The target was the PhnA protein from Verrucomicrobiae, or possibly one domain of it. Its binding site spanned helices and adjoining loops, combining a hydrophobic patch of tryptophans and alanines with several acidic side chains.

Target sequence: MAALQSFGKDLARRAKSKCELCERAGEKLRIFEVPPEQRDPDMGRCLLLCGRCYEQADEPRRFQPGEHWRVLAGMAWSEIPMVQVMAVRLLRRQQDTQAWAREALATLDLEEEMETLVTECV

The binder was an antibody Fv with this starting sequence: VH: EVKLVESGGGLVQPGGSLSLSCAASGFKFERRRMTWVRQPPGKALEWLALIKNKGKGETTEYSASVKGRFTISRDNSQSILYLQMNALRAEDSATYYCTRLDRRIPGLKYWGQGTTLTVSS VL: DIQMTQSPASLSVSVGETVTITCRATKNIDNLLAWYQQKQGRSPQLLVYAASKLADGVPSRFSGSGSGTQFSLRINSLQSEDFGNYYCQHIFNAHYTFGGGTKLEIK

This is the structural model for those sequences.
């Protein structure tokens, strides 16, 4: 936790002070470690998320499918690997109930290496 | 450097057939879906067809305007995209472009120079 | 298929003016909307992707906005090299339909 906070300034710069999943600005952002948790802190495995995205991404049982996540259709193309990983994971959680999530996934051609990262944790 | 070069355009009579080719280089061709887009003289761009990558079974999609008459295919060993065009009509006269999405950009970033088909009596 | 309606069909303006081109989709396409510029006799070039992000090398006088079904391309302080045709297009699903285009002409 303390080591993760050392990434805060660099993460905020990368994120342009916006949530890295929903792009909402002007909210408090929290450092989210993309599962599976790494033994050593790694900024490349972290995202800055608003409270809503953080809580729903952190706990699968808290995840609520719906319109909030439509922005992931575009975020799944992100050049930032862990943004792409989380966008794809969260889209896949919705594909059985949300037609727009299935469409977004159908358009993507993930590299094998990225597919491995996505499927490391559901 | 991604490079797409179309060839095979020409003059064809109505009802005729023609095959277009697109030579691709500078990327892992078999990992990318590929697309054909055409443009009749003085008119708008029209999406025609796509073919998915090898990992997605190379399945195809067609616009209604060409479905049943045109066939998109690919040779992954030679990195060539094809468009077989049958039962050609005057309205098929156009410049045909080979194009693809970027890996990280949801848009058709890479375009060839185009090859021109004229269908006339 | 998702239809893309672009307006205006043509526009005659002077260098230095600001213009807005609009694009309407018949279905919510999120932000999966791209804009292309095509100069006479050339292949199309990607200008904007994801509704608002500029492709590499595109001048900052171009900006895109919108989401859902309504989108705009704005060009501030038009330059002589900006005249030509502009197209919107979605990649929301596998049928990447284009708008009808906008011809931008010098007055």
């Amino acid at each position: 936790m303390a080591a993760l906070q050392s990434f805060g300034k660099d993460l905020a710069r990368r994120a342009k002070s916006k949530c890295e999943l929903c792009e909402r600005a002007g909210e408090k952002l929290r450092i989210f470690e993309v599962p599976p948790e790494q033994r050593d802190p790694d900024m490349g495995r972290c995202l800055l998320l608003c409270g809503r995205c953080y809580e729903q991404a952190d706990e699968p049982r808290r995840f609520q499918p719906g319109e909030h996540w439509r922005v992931l259709a575009g975020m799944a193309w992100s050049e930032i690997p862990m943004v792409q990983v989380m966008a794809v994971r969260l889209l896949r959680r919705q594909q059985d109930t949300q037609a727009w999530a299935r469409e977004a996934l159908a358009t993507l051609d993930l590299e094998e290496e990225m597919e491995t990262l996505v499927t490391e944790c559901v | 450097e991604v490079k797409l070069v179309e060839s095979g355009g020409g003059l064809v009579q109505p009802g005729g057939s023609l095959s277009l080719s697109c030579a691709a280089s500078g990327f892992k061709f078999e990992r990318r879906r590929m697309t054909w887009v055409r443009q009749p003289p003085g008119k708008a761009l029209e999406w025609l067809a796509l073919i998915k990558n090898k990992g997605k079974g190379e399945t195809t999609e067609y616009s209604a305007s060409v479905k049943g008459r045109f066939t998109i295919s690919r040779d992954n060993s030679q990195s060539i995209l094809y468009l077989q065009m049958n039962a050609l009509r005057a309205e098929d006269s156009a410049t045909y472009y080979c194009t693809r999405l970027d890996r990280r950009i949801p848009g058709l970033k890479y375009w060839g120079q185009g090859t021109t088909l004229t269908v006339s009596s | 298929d998702i239809q893309m309606t672009q307006s205006p069909a043509s526009l005659s303006v002077s260098v230095g003016e600001t213009v807005t081109i609009t694009c309407r989709a018949t279905k919510n396409i999120d932000n999966l909307l791209a804009w292309y510029q095509q100069k006479q006799g050339r292949s199309p070039q990607l200008l904007v992707y994801a509704a608002s992000k500029l492709a590499d090398g595109v001048p900052s006088r171009f900006s895109g906005s919108g989401s859902g079904t309504q989108f705009s391309l704005r060009i501030n302080s038009l330059q002589s090299e900006d005249f030509g045709n502009y197209y919107c297009q979605h990649i929301f699903n596998a049928h990447y339909t284009f708008g009808g285009g906008t011809k931008l002409e010098i007055k």

Numbering is sequential along each chain; binder residues are labelled heavy or light, and all others belong to the target. The structures and binding effects described here were computed, not measured.

The first variant combined heavy D102F and P106I in CDR-H3, where heavy Asp102 had grazed Trp77 and heavy Pro106 had rested against it. The pair was predicted to impair binding severely relative to the starting design. No reliable pose emerged, so contacts could not explain the loss, although replacing a proline may have altered the shape of the loop.

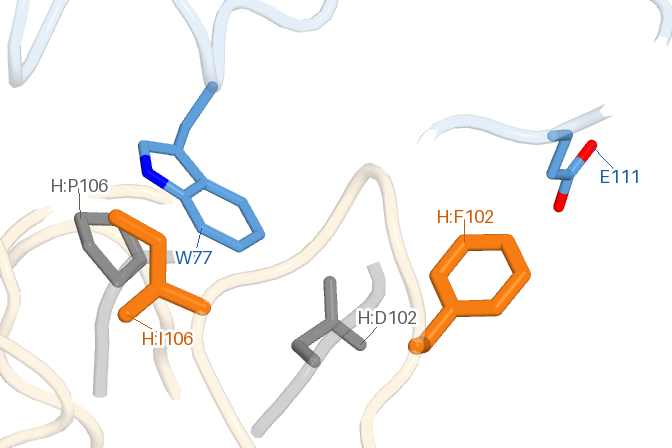
Heavy P106I and D102F are shown with Trp77 and Glu111, with old side chains in gray, new ones in orange and target residues in blue. Here and below, any dashes link polar atoms that lie close in one sampled model; the text goes by what most predictions agree on, which may be fewer bonds.

Heavy R103K and P106E were then tested with light F92L. Heavy Arg103 had touched Glu111 and heavy Pro106 had touched Trp77, while light Phe92 had lain against Trp100 and Glu103, its backbone hydrogen-bonded to Thr107. Predicted binding was greatly impaired, and the binder could not be placed with confidence. A charge beside Trp77 or the missing aromatic ring could have contributed.

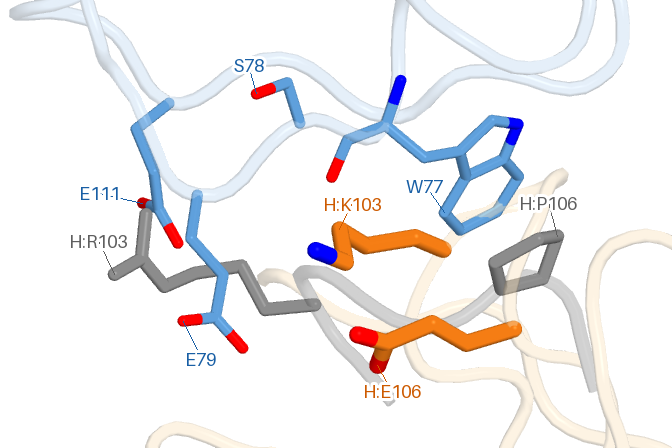
Heavy R103K and P106E are overlaid on the earlier pose, with Trp77, Ser78, Glu79 and Glu111.

Heavy R104H replaced an arginine that had contacted Glu79 and hydrogen-bonded to Gln84 and the Ser78 backbone. This mutation was predicted to improve binding, and the variant became the running best. The histidine gave up Gln84 but bonded to the backbones of Trp77 and Ser78 while lying against Ser78 and Glu79. Its compact polar ring probably fitted this stretch of backbone better than the long arginine.

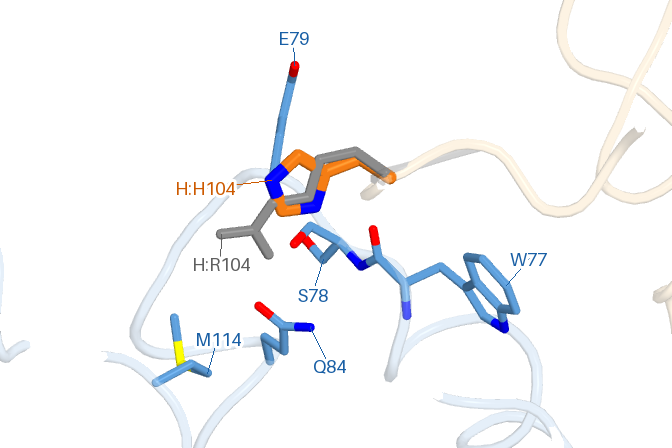
Heavy R104H is shown with Trp77, Ser78, Glu79 and Gln84.

Heavy N53S shortened a CDR-H2 residue that had only brushed Asp109. Binding was predicted to stay about the same, and the mutation was not kept. The serine made no lasting contact, suggesting that the position contributed little in this setting.

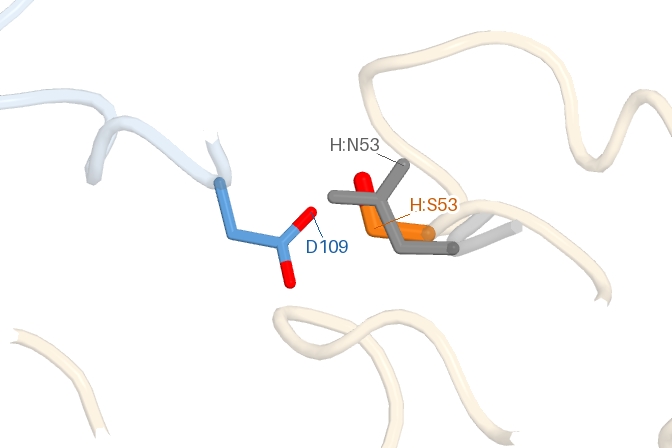
Heavy N53S is shown with Asp109.

The next variant carried heavy H104L and P106E with light N93H. Heavy His104 had bonded to the Trp77 and Ser78 backbones, heavy Pro106 had met Trp77, and light Asn93 had skimmed Glu103 and Thr107. The combination was predicted to impair binding sharply. Without a dependable pose the cause remained uncertain, but leucine lacks histidine's hydrogen-bonding groups, and glutamate again replaced a nonpolar partner of Trp77.

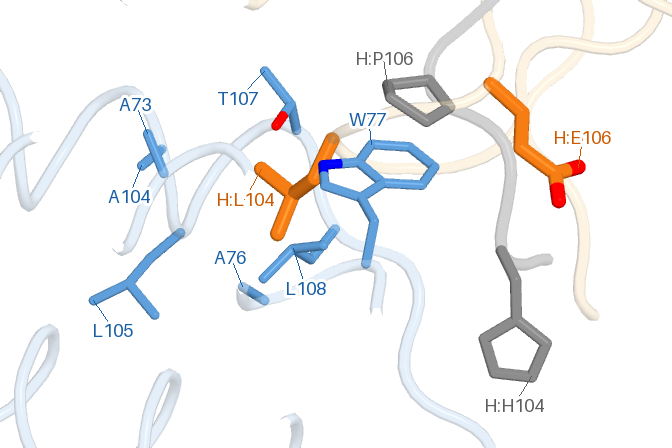
Heavy H104L and P106E are overlaid on the earlier pose, with target residues including Ala73, Trp77 and Leu108.

Heavy G55F added an aromatic ring at a position with no stable target contact. Predicted binding hardly changed, and the running best stood. The phenylalanine also found no partner, which probably explained its lack of effect.

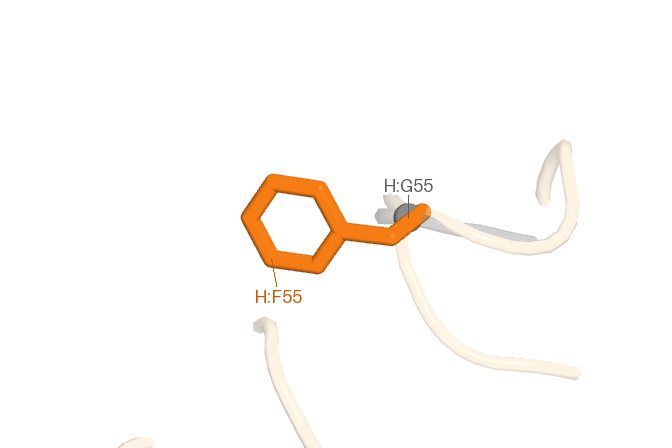
Heavy G55F is shown with no target residue near enough to draw.

Heavy E30S, R33L and N53S were introduced together. Heavy Glu30 had made no steady contact and heavy Asn53 had grazed Asp109, whereas heavy Arg33 had bonded to the Ala106 backbone, touched Thr107 and held Asp109 through a salt bridge and a backbone hydrogen bond. The set was predicted to improve binding and was carried forward.

Heavy Leu33 kept the backbone bond and packing with Asp109, heavy Ser53 now bonded to Asp109 through both backbone and side chain, and heavy Ser30 remained unengaged. Heavy Lys52 took up a bond to the Ala106 backbone, and heavy Lys56 paired with Glu115, though close to Arg92. Since heavy N53S alone had been neutral, removing the arginine may have let CDR-H2 settle against the target, but no variant isolated that effect.

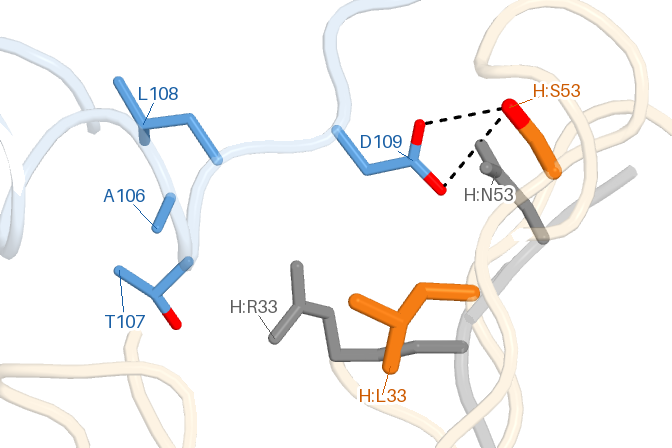
Heavy R33L and N53S are shown with Ala106, Thr107, Leu108 and Asp109.

Light N31L and F92K replaced an asparagine in marginal contact with Gly74 and the phenylalanine lying on Trp100 and Glu103. A large impairment of binding was predicted. Light Leu31 made no stable contact, light Lys92 sat near the similarly charged Arg70, and light-chain hydrogen bonds to Arg70, Glu103 and Thr107 disappeared. Lost aromatic packing and charge repulsion were both plausible causes.

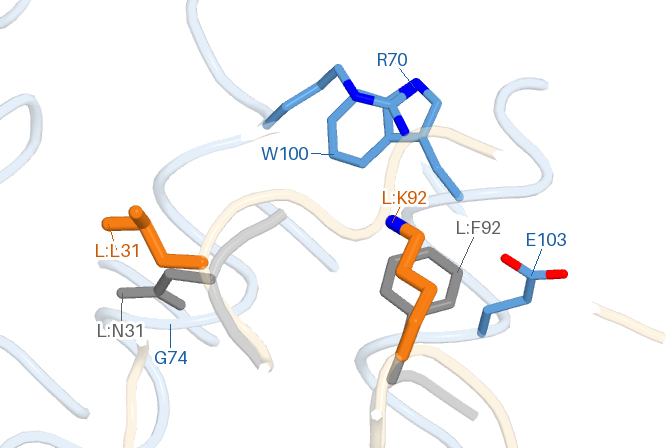
Light F92K and N31L are shown with Arg70, Gly74, Trp100 and Glu103.

Heavy H104D exchanged the histidine bonded to the Trp77 and Ser78 backbones for an acid. It was predicted to impair binding. The aspartate lost those bonds and lay against Glu79, where repulsion was likely. Unlike arginine or histidine, a charged aspartate side chain cannot donate hydrogen bonds.

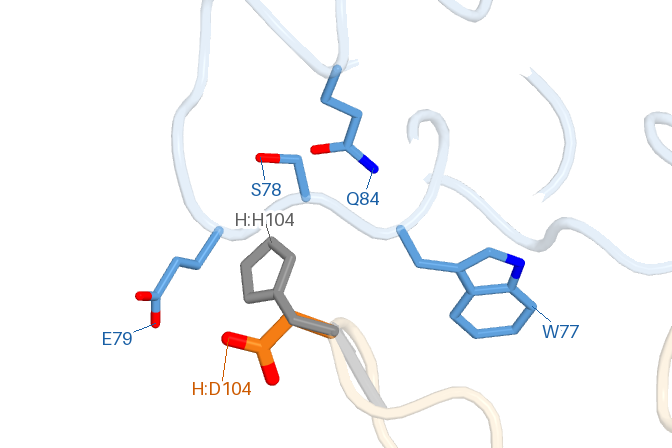
Heavy H104D is shown with Trp77, Ser78, Glu79 and Gln84.

Heavy L101Y was combined with light D30R and F92L. Heavy Leu101 had contacted Trp77, light Asp30 had formed a salt bridge with Arg70, and light Phe92 had covered Trp100 and Glu103. This variant was predicted to impair binding strongly. Heavy Tyr101 still met Trp77, but light Arg30 lay against Arg70 and Val71 without the bridge, and light Leu92 made only glancing contacts. The charge reversal and the loss of Trp100 packing may both have mattered.

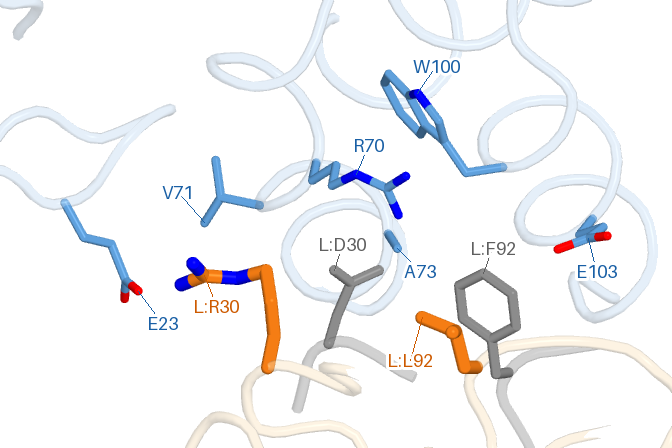
Light F92L and D30R are shown with target residues including Arg70, Val71, Trp100 and Glu103.

Light L32F enlarged the side chain resting on Ala73 and Gly74. On its own, it was predicted to impair binding severely. The ring touched the same residues, but light Asn28 lost its hold on Arg70 and heavy Ser53 lost its backbone bond to Asp109. Extra bulk against this helix probably displaced the binder.

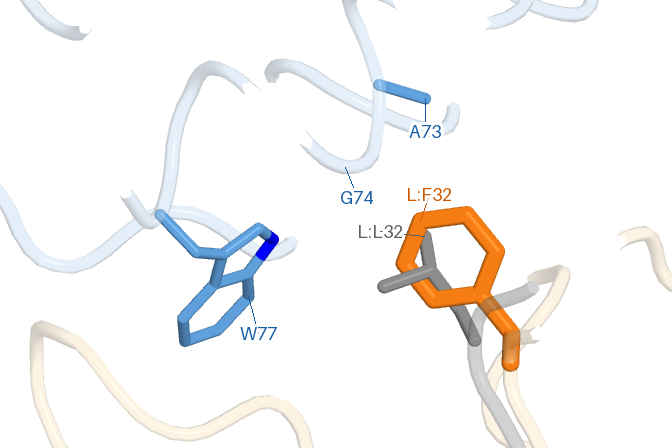
Light L32F is shown with Ala73, Gly74 and Trp77.

Heavy R103S removed an arginine that had packed against Glu111 and formed a salt bridge with it. Binding was predicted to be essentially unchanged, and the arginine was retained. The serine only brushed Trp77 and Glu111, and heavy Leu101 lost its Trp77 contact, so the salt bridge appeared dispensable.

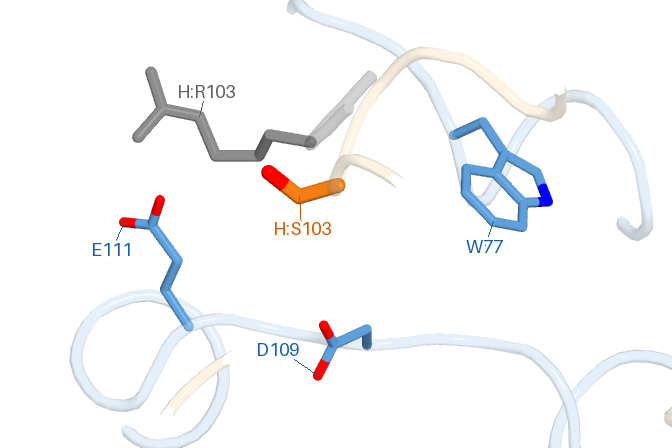
Heavy R103S is shown with Trp77, Asp109 and Glu111.

The reversion heavy S53N came with light N93G and A94K. Heavy Ser53 had bonded to Asp109, light Asn93 had bonded to Glu103, and light Ala94 had scarcely reached Ala106 and Thr107. Predicted binding remained level, leaving the running best in place. Heavy Asn53 bonded to Asp109 and the Leu110 backbone, the light Gly93 backbone bonded to Glu103 and Thr107, and light Lys94 stayed peripheral. These bonds may have offset losses elsewhere, and either serine or asparagine seemed able to engage Asp109 in this background.

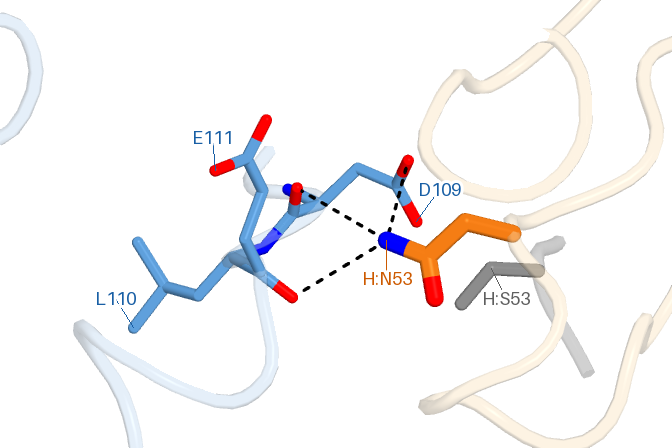
Heavy S53N is shown with Asp109, Leu110 and Glu111.

Heavy K56N and light I91L replaced the lysine paired with Glu115 near Arg92 and an isoleucine in contact with Trp77. Together they were predicted to improve binding, and both entered the running best. Heavy Asn56 hydrogen-bonded to Asp109 and the Leu110 backbone, while light Leu91 left Trp77 and merely grazed Thr107. The new bonds and relief of repulsion from Arg92 offered a likely explanation, although the mutations were not tested separately.

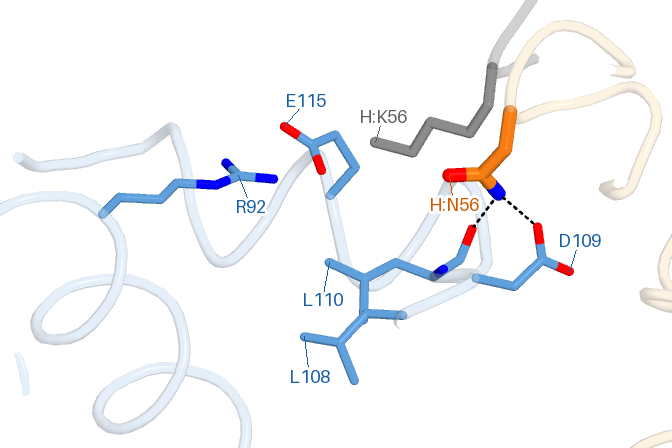
Heavy K56N is shown with Arg92, Asp109, Leu110 and Glu115.

Heavy R103K was next joined by light N93T and Y96F. Heavy Arg103 had paired with Glu111, while light Asn93 and light Tyr96 had hydrogen-bonded to Glu103 and Thr107, respectively. No appreciable change in binding was predicted, and the variant was set aside. The lysine preserved the salt bridge, and both light-chain hydrogen bonds gave way to packing. Light Asp30 lost Arg70, perhaps balanced by gains such as a bridge from heavy Arg32 to Glu111.

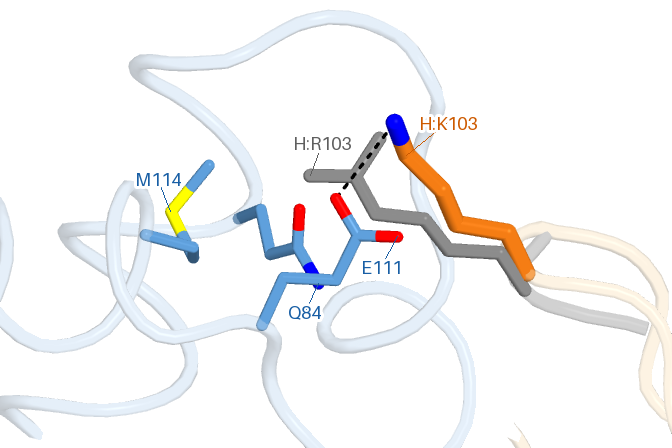
Heavy R103K is shown with Gln84, Glu111 and Met114.

Heavy G55F and R103K together replaced the uninvolved glycine and the arginine paired with Glu111. They were predicted to leave binding much as it was and were not adopted. The lysine kept its bridge, and the phenylalanine now lay against Glu111, Glu112 and Glu115. Such an acidic surface presumably offered little reward for a hydrophobic ring.

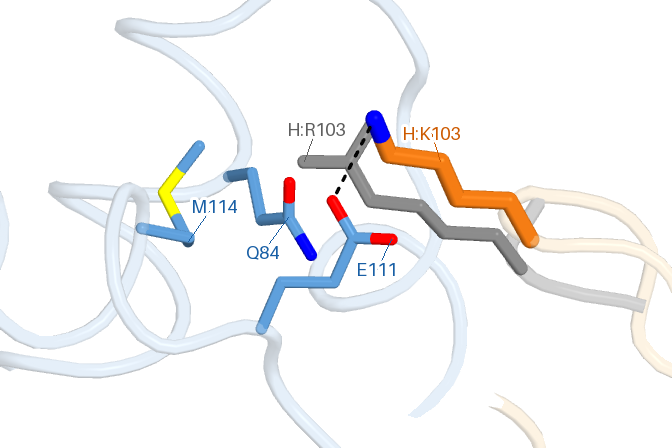
Heavy R103K in this variant is drawn alongside Gln84, Glu111 and Met114.

Heavy K52Q and light L32I altered a lysine bonded to the Ala106 and Leu108 backbones and the leucine on Ala73 and Gly74. The pair was predicted to impair binding. The glutamine kept the backbone bonds, but the isoleucine lost Gly74, heavy Ser53 lost its bonds to Asp109, and heavy Arg31 lost its bridge to Glu111. Either reduced positive charge near the acidic loop or the altered branching against the helix could have been responsible.

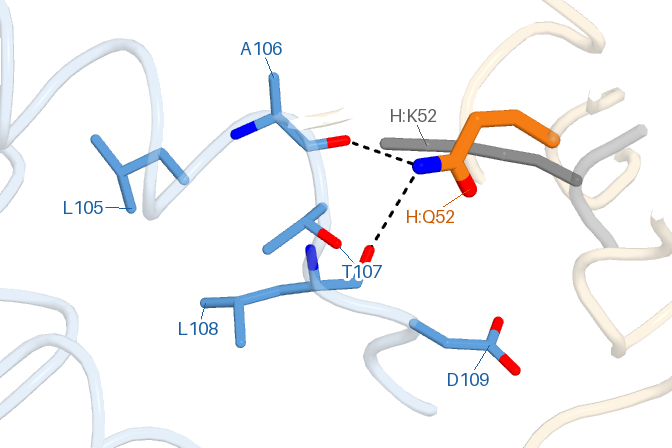
Heavy K52Q is shown with Ala106, Thr107, Leu108 and Asp109.

The best design overall carried heavy E30S, R33L, N53S, K56N and R104H with light I91L. These mutations together were predicted to improve binding greatly over the start, and the interface was modelled with confidence.

Final sequence: VH: EVKLVESGGGLVQPGGSLSLSCAASGFKFSRRLMTWVRQPPGKALEWLALIKSKGNGETTEYSASVKGRFTISRDNSQSILYLQMNALRAEDSATYYCTRLDRHIPGLKYWGQGTTLTVSS VL: DIQMTQSPASLSVSVGETVTITCRATKNIDNLLAWYQQKQGRSPQLLVYAASKLADGVPSRFSGSGSGTQFSLRINSLQSEDFGNYYCQHLFNAHYTFGGGTKLEIK

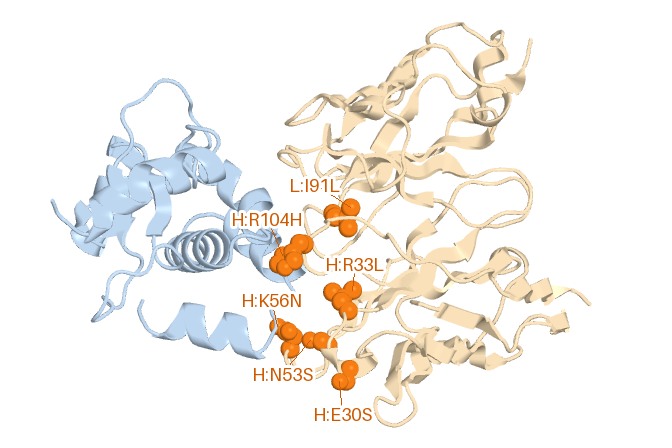
The final complex is shown with the target in pale blue, the binder in pale orange and the side chains that differ from the start as orange spheres.

The predictions favored a binder that surrounded Asp109 and the neighbouring backbone with hydrogen bonds, using small polar residues at heavy 53 and 56 alongside heavy Leu33 and heavy Lys52. At heavy 104 they favored histidine, a compact donor to the Trp77 and Ser78 backbones. The preferred nonpolar contacts were heavy Leu101 and heavy Pro106 on Trp77, light Leu32 on Ala73 and Gly74, and light Phe92 on Trp100, although of these only light Leu32 was mutated alone. Salt bridges from heavy Arg103 and light Asp30 could be lost with little net predicted effect. The changes to avoid were an acid at heavy 104 beside Glu79, extra bulk at light 32 and, on the evidence of combined mutations, positive charge near Arg70 or replacement of heavy Pro106 or light Phe92.